User: How can a nanobody grip a surface where exposed leucines and prolines lie among charged side chains and open loop backbone? The target is ferredoxin:thioredoxin reductase.

Target sequence: MDAQELYEQLKKIQEARGYRFNADMSLTMPLMRSLLANRERYGYMACPCRLASGTFDSDRDIICPCEYRDADLDEFGSCFCGLYVTDEWNKNPELRTTVPERRPPEKLLAALGKK

Starting nanobody: EVQLVESGGGVVQPGGSLRLSCAASGFIPGPPMSYWYRQAAGIERELIASILLFDIKLYVKSVKGRFTISRDNSENTMYLQMNSLRAEDTGLYYCAKSLTANLDDLDEVPDDLDYWGQGTLVTVSS

Folding the sequences together gives this model.
Amino acid sequence: MDAQELYEQLKKIQEARGYRFNADMSLTMPLMRSLLANRERYGYMACPCRLASGTFDSDRDIICPCEYRDADLDEFGSCFCGLYVTDEWNKNPELRTTVPERRPPEKLLAALGKK
Amino acid sequence: EVQLVESGGGVVQPGGSLRLSCAASGFIPGPPMSYWYRQAAGIERELIASILLFDIKLYVKSVKGRFTISRDNSENTMYLQMNSLRAEDTGLYYCAKSLTANLDDLDEVPDDLDYWGQGTLVTVSS
């Protein structure tokens, strides 16, 4: 499966549930490629913008779509990695801001410890 | 297209200081993790400092205690404060950022990150 096929599959499922993808394909396609690379690397599609620990139990909160997606969409109009966005975010470049990390810092320290 | 722009390089005597800046020309999504690399003539580019989420900072041994990576709250500008400079610090200094995160990005070997600056030259000489 390549990035375009993954995007089309996810689009069918996620748009039916009311989600939207970042319309900038120069960002969305690299993120799709990174999801596929993570699936090969770990056996699951860990968030492309987070340092995954590499164990399912430790990473379950950041398997895309991550457990933080809805809160970040509601508060900032974008998930942490910028893959899922609101329609308003897509239409309005002025709404595009850095999404702060909602994940507890202990998870980052654990991933760094395994390096 | 969004680009990273380094500034602050120059000529300085041994023991001197320089402060490098790295500014993004626009919004770059992705994790707020950024890197400084340097390249001496005829040598591969080497990672020297990283700044991660929660302002966790990592340094290679050759610069630890002398260099300090930092960033502003906007996360659009990153800095490298270089103190106690030595002749072996001479080289081209690049800032870099990735759209994605991978533990391998923290290795000292060159990496294929998504955004690179053009570099700013630091020359440490009498």

Advisor: It has to cover the greasy patches while giving buried polar groups partners to replace water. All structures and binding effects here are computed predictions rather than measurements. Numbering runs sequentially along each chain, with no antibody scheme.

Initially, binder L99 rests on target L27 and P30, binder A101 makes a backbone hydrogen bond with target P48, and binder D107 forms a salt bridge with target K115.

User: What does N102->Y + L106->P + D107->E do in CDR3?

Advisor: The modelled interaction gets much weaker. Originally, N102 grazes target R41 and L51, while L106 and D107 engage target K115. The mutant has no reliable pose, and no single swap can be blamed.

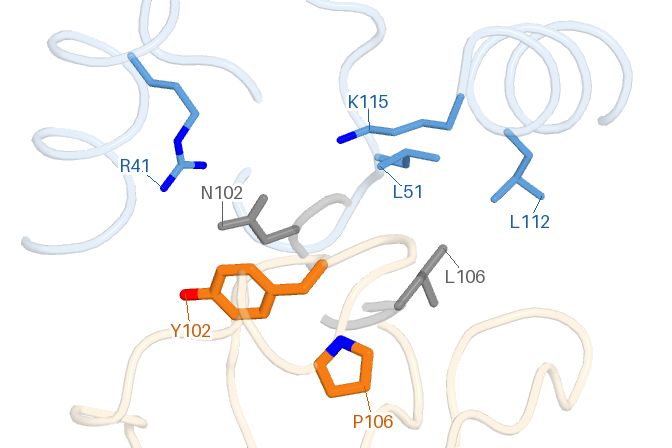
N102->Y + L106->P near target R41, L51 and K115, with old side chains gray, new ones orange and target residues blue. These views use one predicted model apiece and draw its polar contacts as dashes; a bond that most other predictions lack is treated as absent in the text.

User: And T100->N, in the same loop?

Advisor: This is expected to help, and it becomes the running best. Threonine touches target S34 and P48; asparagine keeps the first contact and hydrogen bonds to target N38. Its longer amide plausibly reaches a new partner, though the whole pose also shifts.

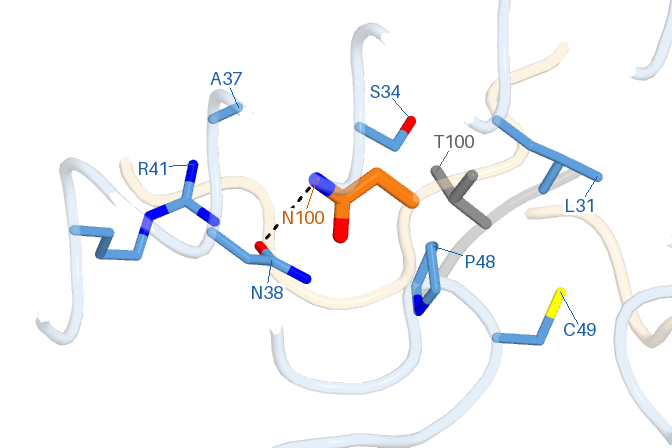
T100->N beside target S34, N38 and P48.

User: From there, what about N102->D?

Advisor: Predicted binding falls sharply. In the running best, N102 hydrogen bonds to target R41, Y42 and the backbone of target R50 and A52. Aspartate has a similar shape but adds charge and lacks the amide's donor, which may explain why no dependable pose emerges.

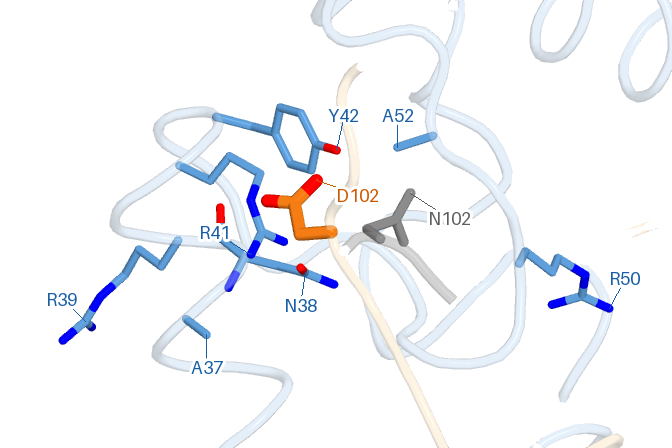
N102->D laid onto the earlier pose, near target Y42, R50 and A52.

User: How does L53->F fare in CDR2?

Advisor: It is a poorer predicted binder. Leucine nestles against target L51, whereas phenylalanine only skims target C49 and L51. The flat ring seems to fit less snugly.

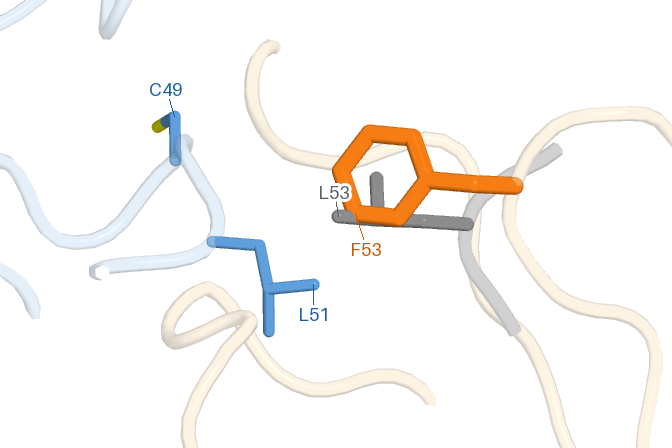
L53->F beside target C49 and L51.

User: What happens with N100->E?

Advisor: It is expected to hurt badly. Asparagine's bond to target N38 gives way to an uncertain pose. Glutamate is longer and charged, and probably suits that polar niche poorly.

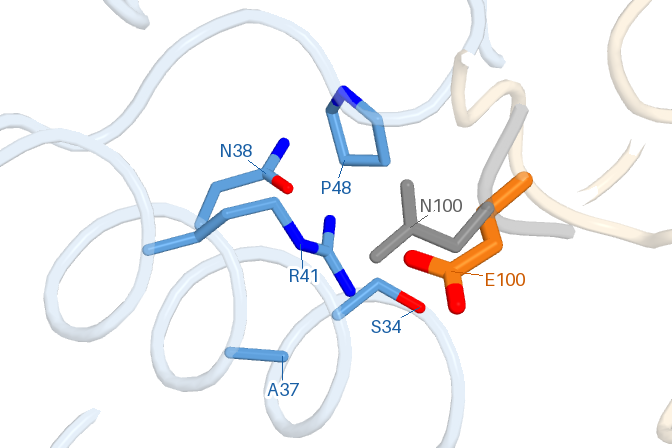
N100->E near target S34, N38 and R41.

User: And N100->L?

Advisor: The modelled interaction again gets far weaker, with no trustworthy pose. Leucine is about asparagine's size, but its side chain cannot hydrogen bond to target N38, suggesting that filling the space is insufficient.

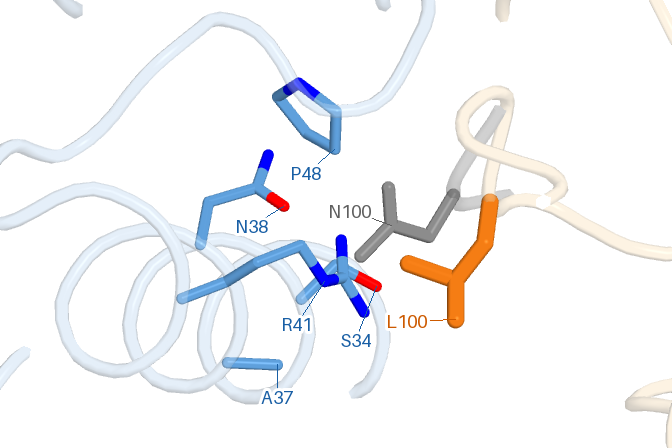
N100->L near target S34, N38 and P48.

User: What about L53->M?

Advisor: Predicted binding is about unchanged, so leucine stays. Packing against target L51 loosens to glancing contact with target C49 and L51. Phenylalanine does that too, so contacts don't explain the difference; methionine's flexibility might.

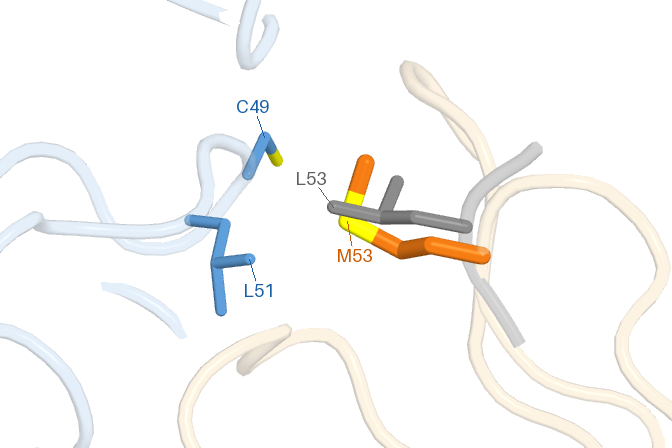
L53->M beside target C49 and L51.

User: What does N102->Y do alone?

Advisor: It is predicted to diminish binding greatly, leaving no credible pose. The bulky ring probably cannot reproduce asparagine's bonds to target Y42, R50 and A52.

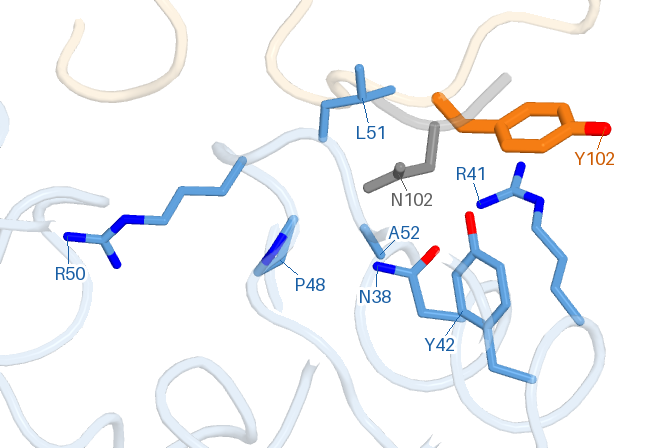
N102->Y among target Y42, R50 and A52.

User: And next door, L103->Y?

Advisor: The modelled interaction gets stronger, and the swap joins the running best. Leucine only brushes target R41, and tyrosine only brushes target A37 and R41. Elsewhere, binder A101 gains packing against target C49 and R50, while binder D104 leaves target R41. The benefit may be indirect, through how CDR3 sits.

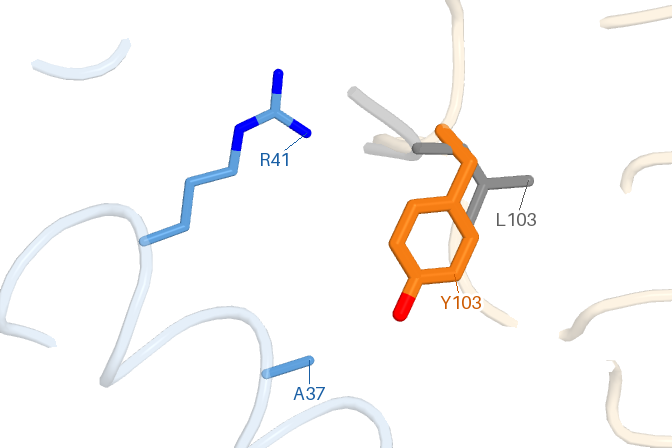
L103->Y near target A37 and R41.

User: How about P29->W in CDR1 with L99->H + Y115->R in CDR3?

Advisor: This mutant is a far poorer predicted binder and cannot be placed reliably. Beforehand, P29 lies against target L27, C81 and G82, L99 covers target L27, P30 and L31, and Y115 meets target S26 and P30. Added bulk and polarity probably disrupt this largely nonpolar patch, but the swaps' effects can't be separated.

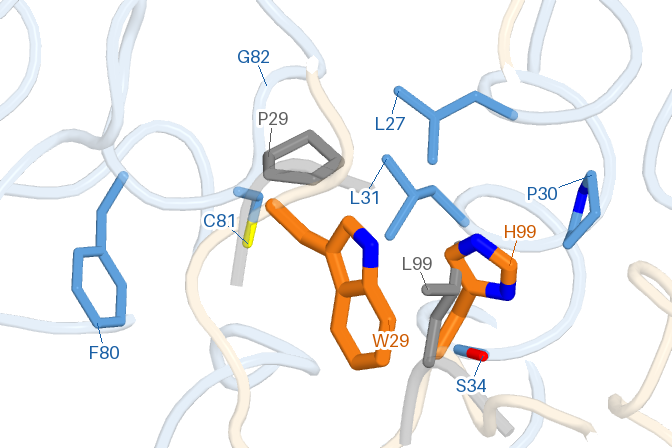
P29->W + L99->H near target L27, P30, L31 and C81.

User: What does G30->P do in the binder's CDR1?

Advisor: It is expected to hurt. Glycine has no lasting contact, and proline reaches target T98. Binder I28 gains target R96, but binder F27 loses target W89, R96 and T97, so stiffening the loop may cost more than it returns.

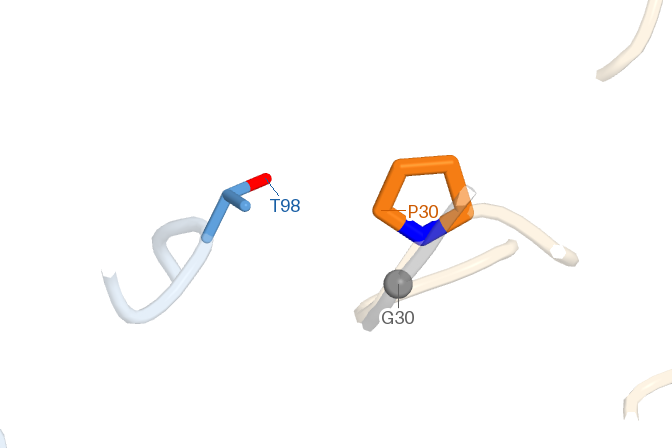
G30->P beside target T98.

User: And G30->P + P31->A + E108->D, spanning CDR1 and CDR3?

Advisor: Together they are predicted to boost binding, and all three enter the running best. Binder P30 now sits against target C49 and C81, though binder P29 loses the latter. Position 31 has no stable contact either way, and D108 preserves glutamate's salt bridge to target R41. Removing the neighboring proline may let the new one settle differently, but neither companion swap is tested alone.

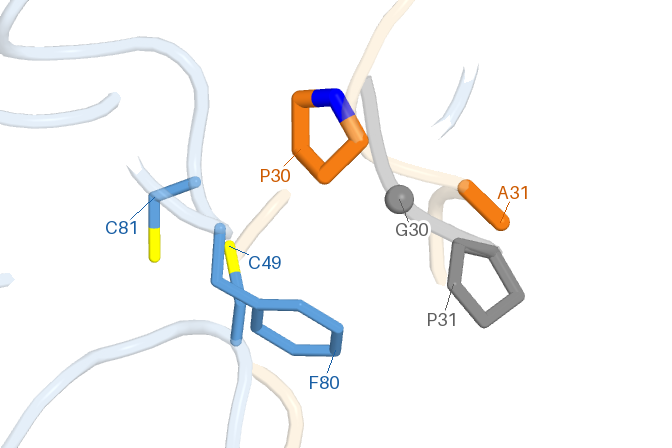
G30->P + P31->A near target C49, F80 and C81.

User: What about Y115->K, at the end of CDR3?

Advisor: The modelled interaction weakens severely, and the pose becomes uncertain. Tyrosine hydrogen bonds to the backbone of target S26 and leans on target P30. Aromatic rings pack well against proline, and flexible, charged lysine is probably a poor substitute.

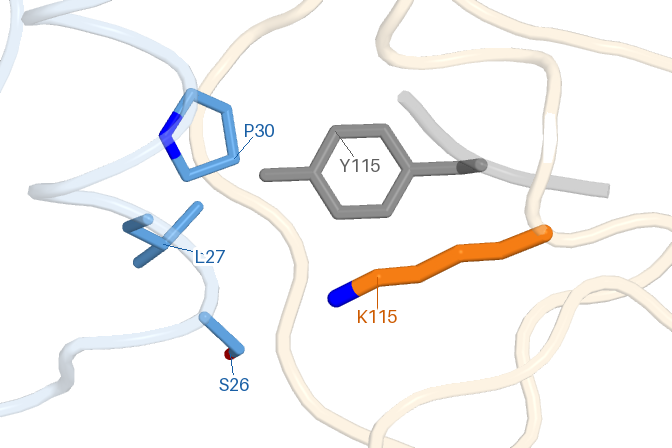
Y115->K laid onto the earlier pose, near target S26, L27 and P30.

User: How does P30->G + F54->G + D114->Y fare, with one swap in each CDR?

Advisor: It is expected to hurt greatly. Binder position 30 trades packing against target C49 and C81 for a backbone hydrogen bond with target F80. Removing the F54 ring loses target L112, and replacing D114 loses both contact with target P30 and a salt bridge to target R33. Binder D108 also loses its salt bridge. Any of these losses could contribute.

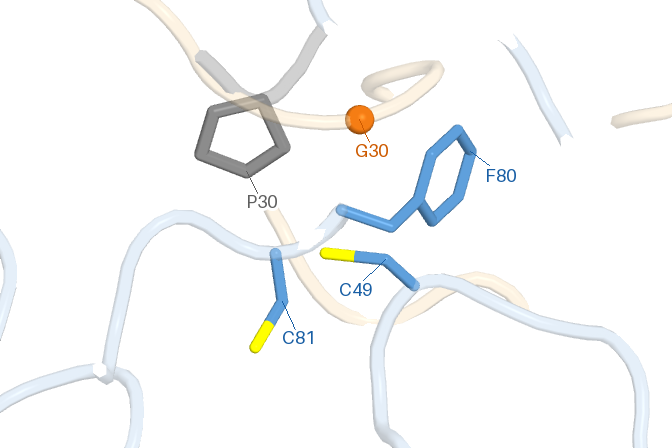
Binder P30->G near target C49, F80 and C81.

User: And A101->V in CDR3?

Advisor: Predicted binding holds about level, so alanine stays. Both residues make the backbone bond with target P48 and touch target C49 and R50. A bond made by the backbone can plausibly tolerate a slightly larger side chain.

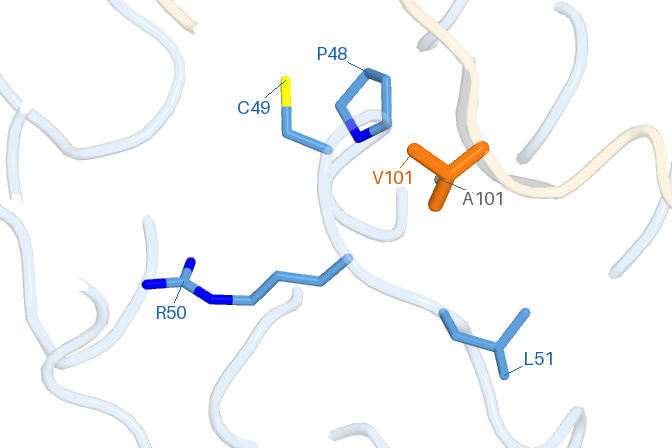
A101->V beside target P48, C49 and R50.

User: What does Y103->R do?

Advisor: It gives a poorer predicted binder. Tyrosine's light touch on target A37 and R41 disappears, as do the salt bridges from binder D104 to target K115 and binder D108 to target R41. Extra positive charge may unsettle those pairs.

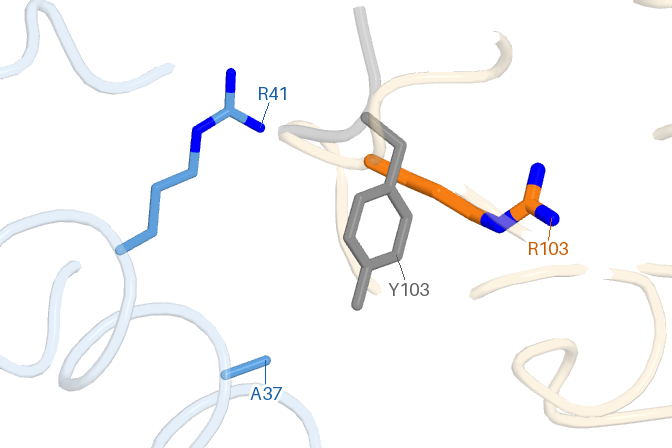
Y103->R near target A37 and R41.

User: And its neighbor, D104->E?

Advisor: This is predicted to diminish binding steeply. Both acids touch target L51 and form a salt bridge with target K115, so the local contacts don't explain it. Farther away, binder V2 loses target L27 and CDR1 contacts rearrange, hinting that the extra length nudges the whole nanobody.

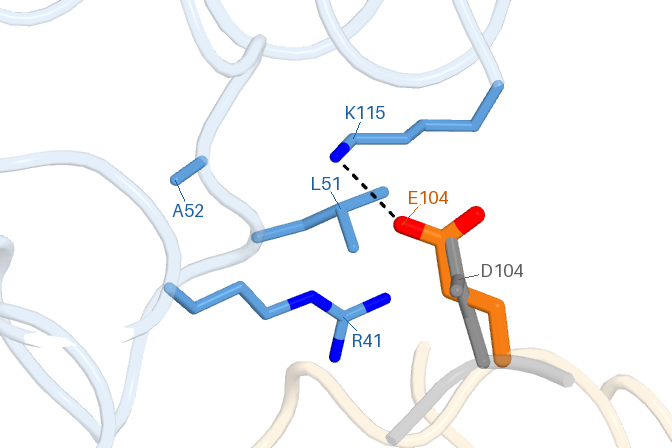
D104->E near target L51 and K115.

User: Which design comes out best overall?

Advisor: The one carrying G30->P + P31->A + T100->N + L103->Y + E108->D. It is a far better predicted binder than the start, with a confidently modelled interface.

Its sequence: EVQLVESGGGVVQPGGSLRLSCAASGFIPPAPMSYWYRQAAGIERELIASILLFDIKLYVKSVKGRFTISRDNSENTMYLQMNSLRAEDTGLYYCAKSLNANYDDLDDVPDDLDYWGQGTLVTVSS

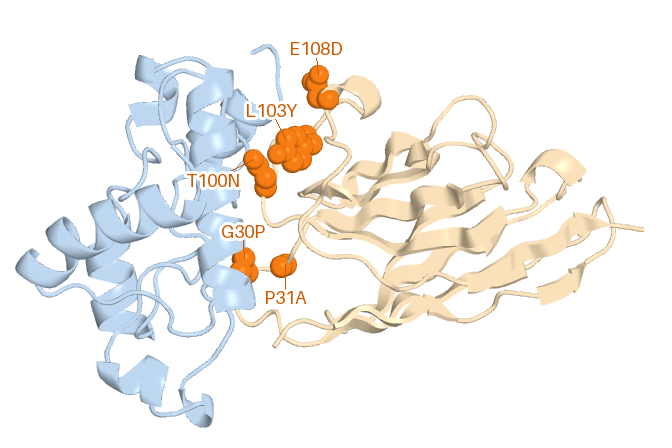
The whole final complex, with the target pale blue, the binder pale orange and side chains that differ from the start as orange spheres.

User: So what does this target want from a binder?

Advisor: The predictions favor a precise polar core in CDR3: asparagine at 100 facing target N38, a small residue at 101 bonding through its backbone to target P48, and asparagine at 102 engaging target Y42 and nearby backbone.

Around that core, they favor nonpolar cover: binder L99 on target L27 and L31, binder Y115 on target P30, leucine or methionine at 53 near target L51, and binder F54 on target L112. Aspartates at binder 104, 108 and 114 pair with target K115, R41 and R33, respectively. Tyrosine is preferred at binder 103, while proline at binder 30 is favored only alongside its companion swaps.

The predictions argue against replacing either core asparagine, putting positive charge at binder 103 or 115, or placing phenylalanine at 53. Even conservative swaps deserve caution, since N102->D and D104->E both carry large predicted costs.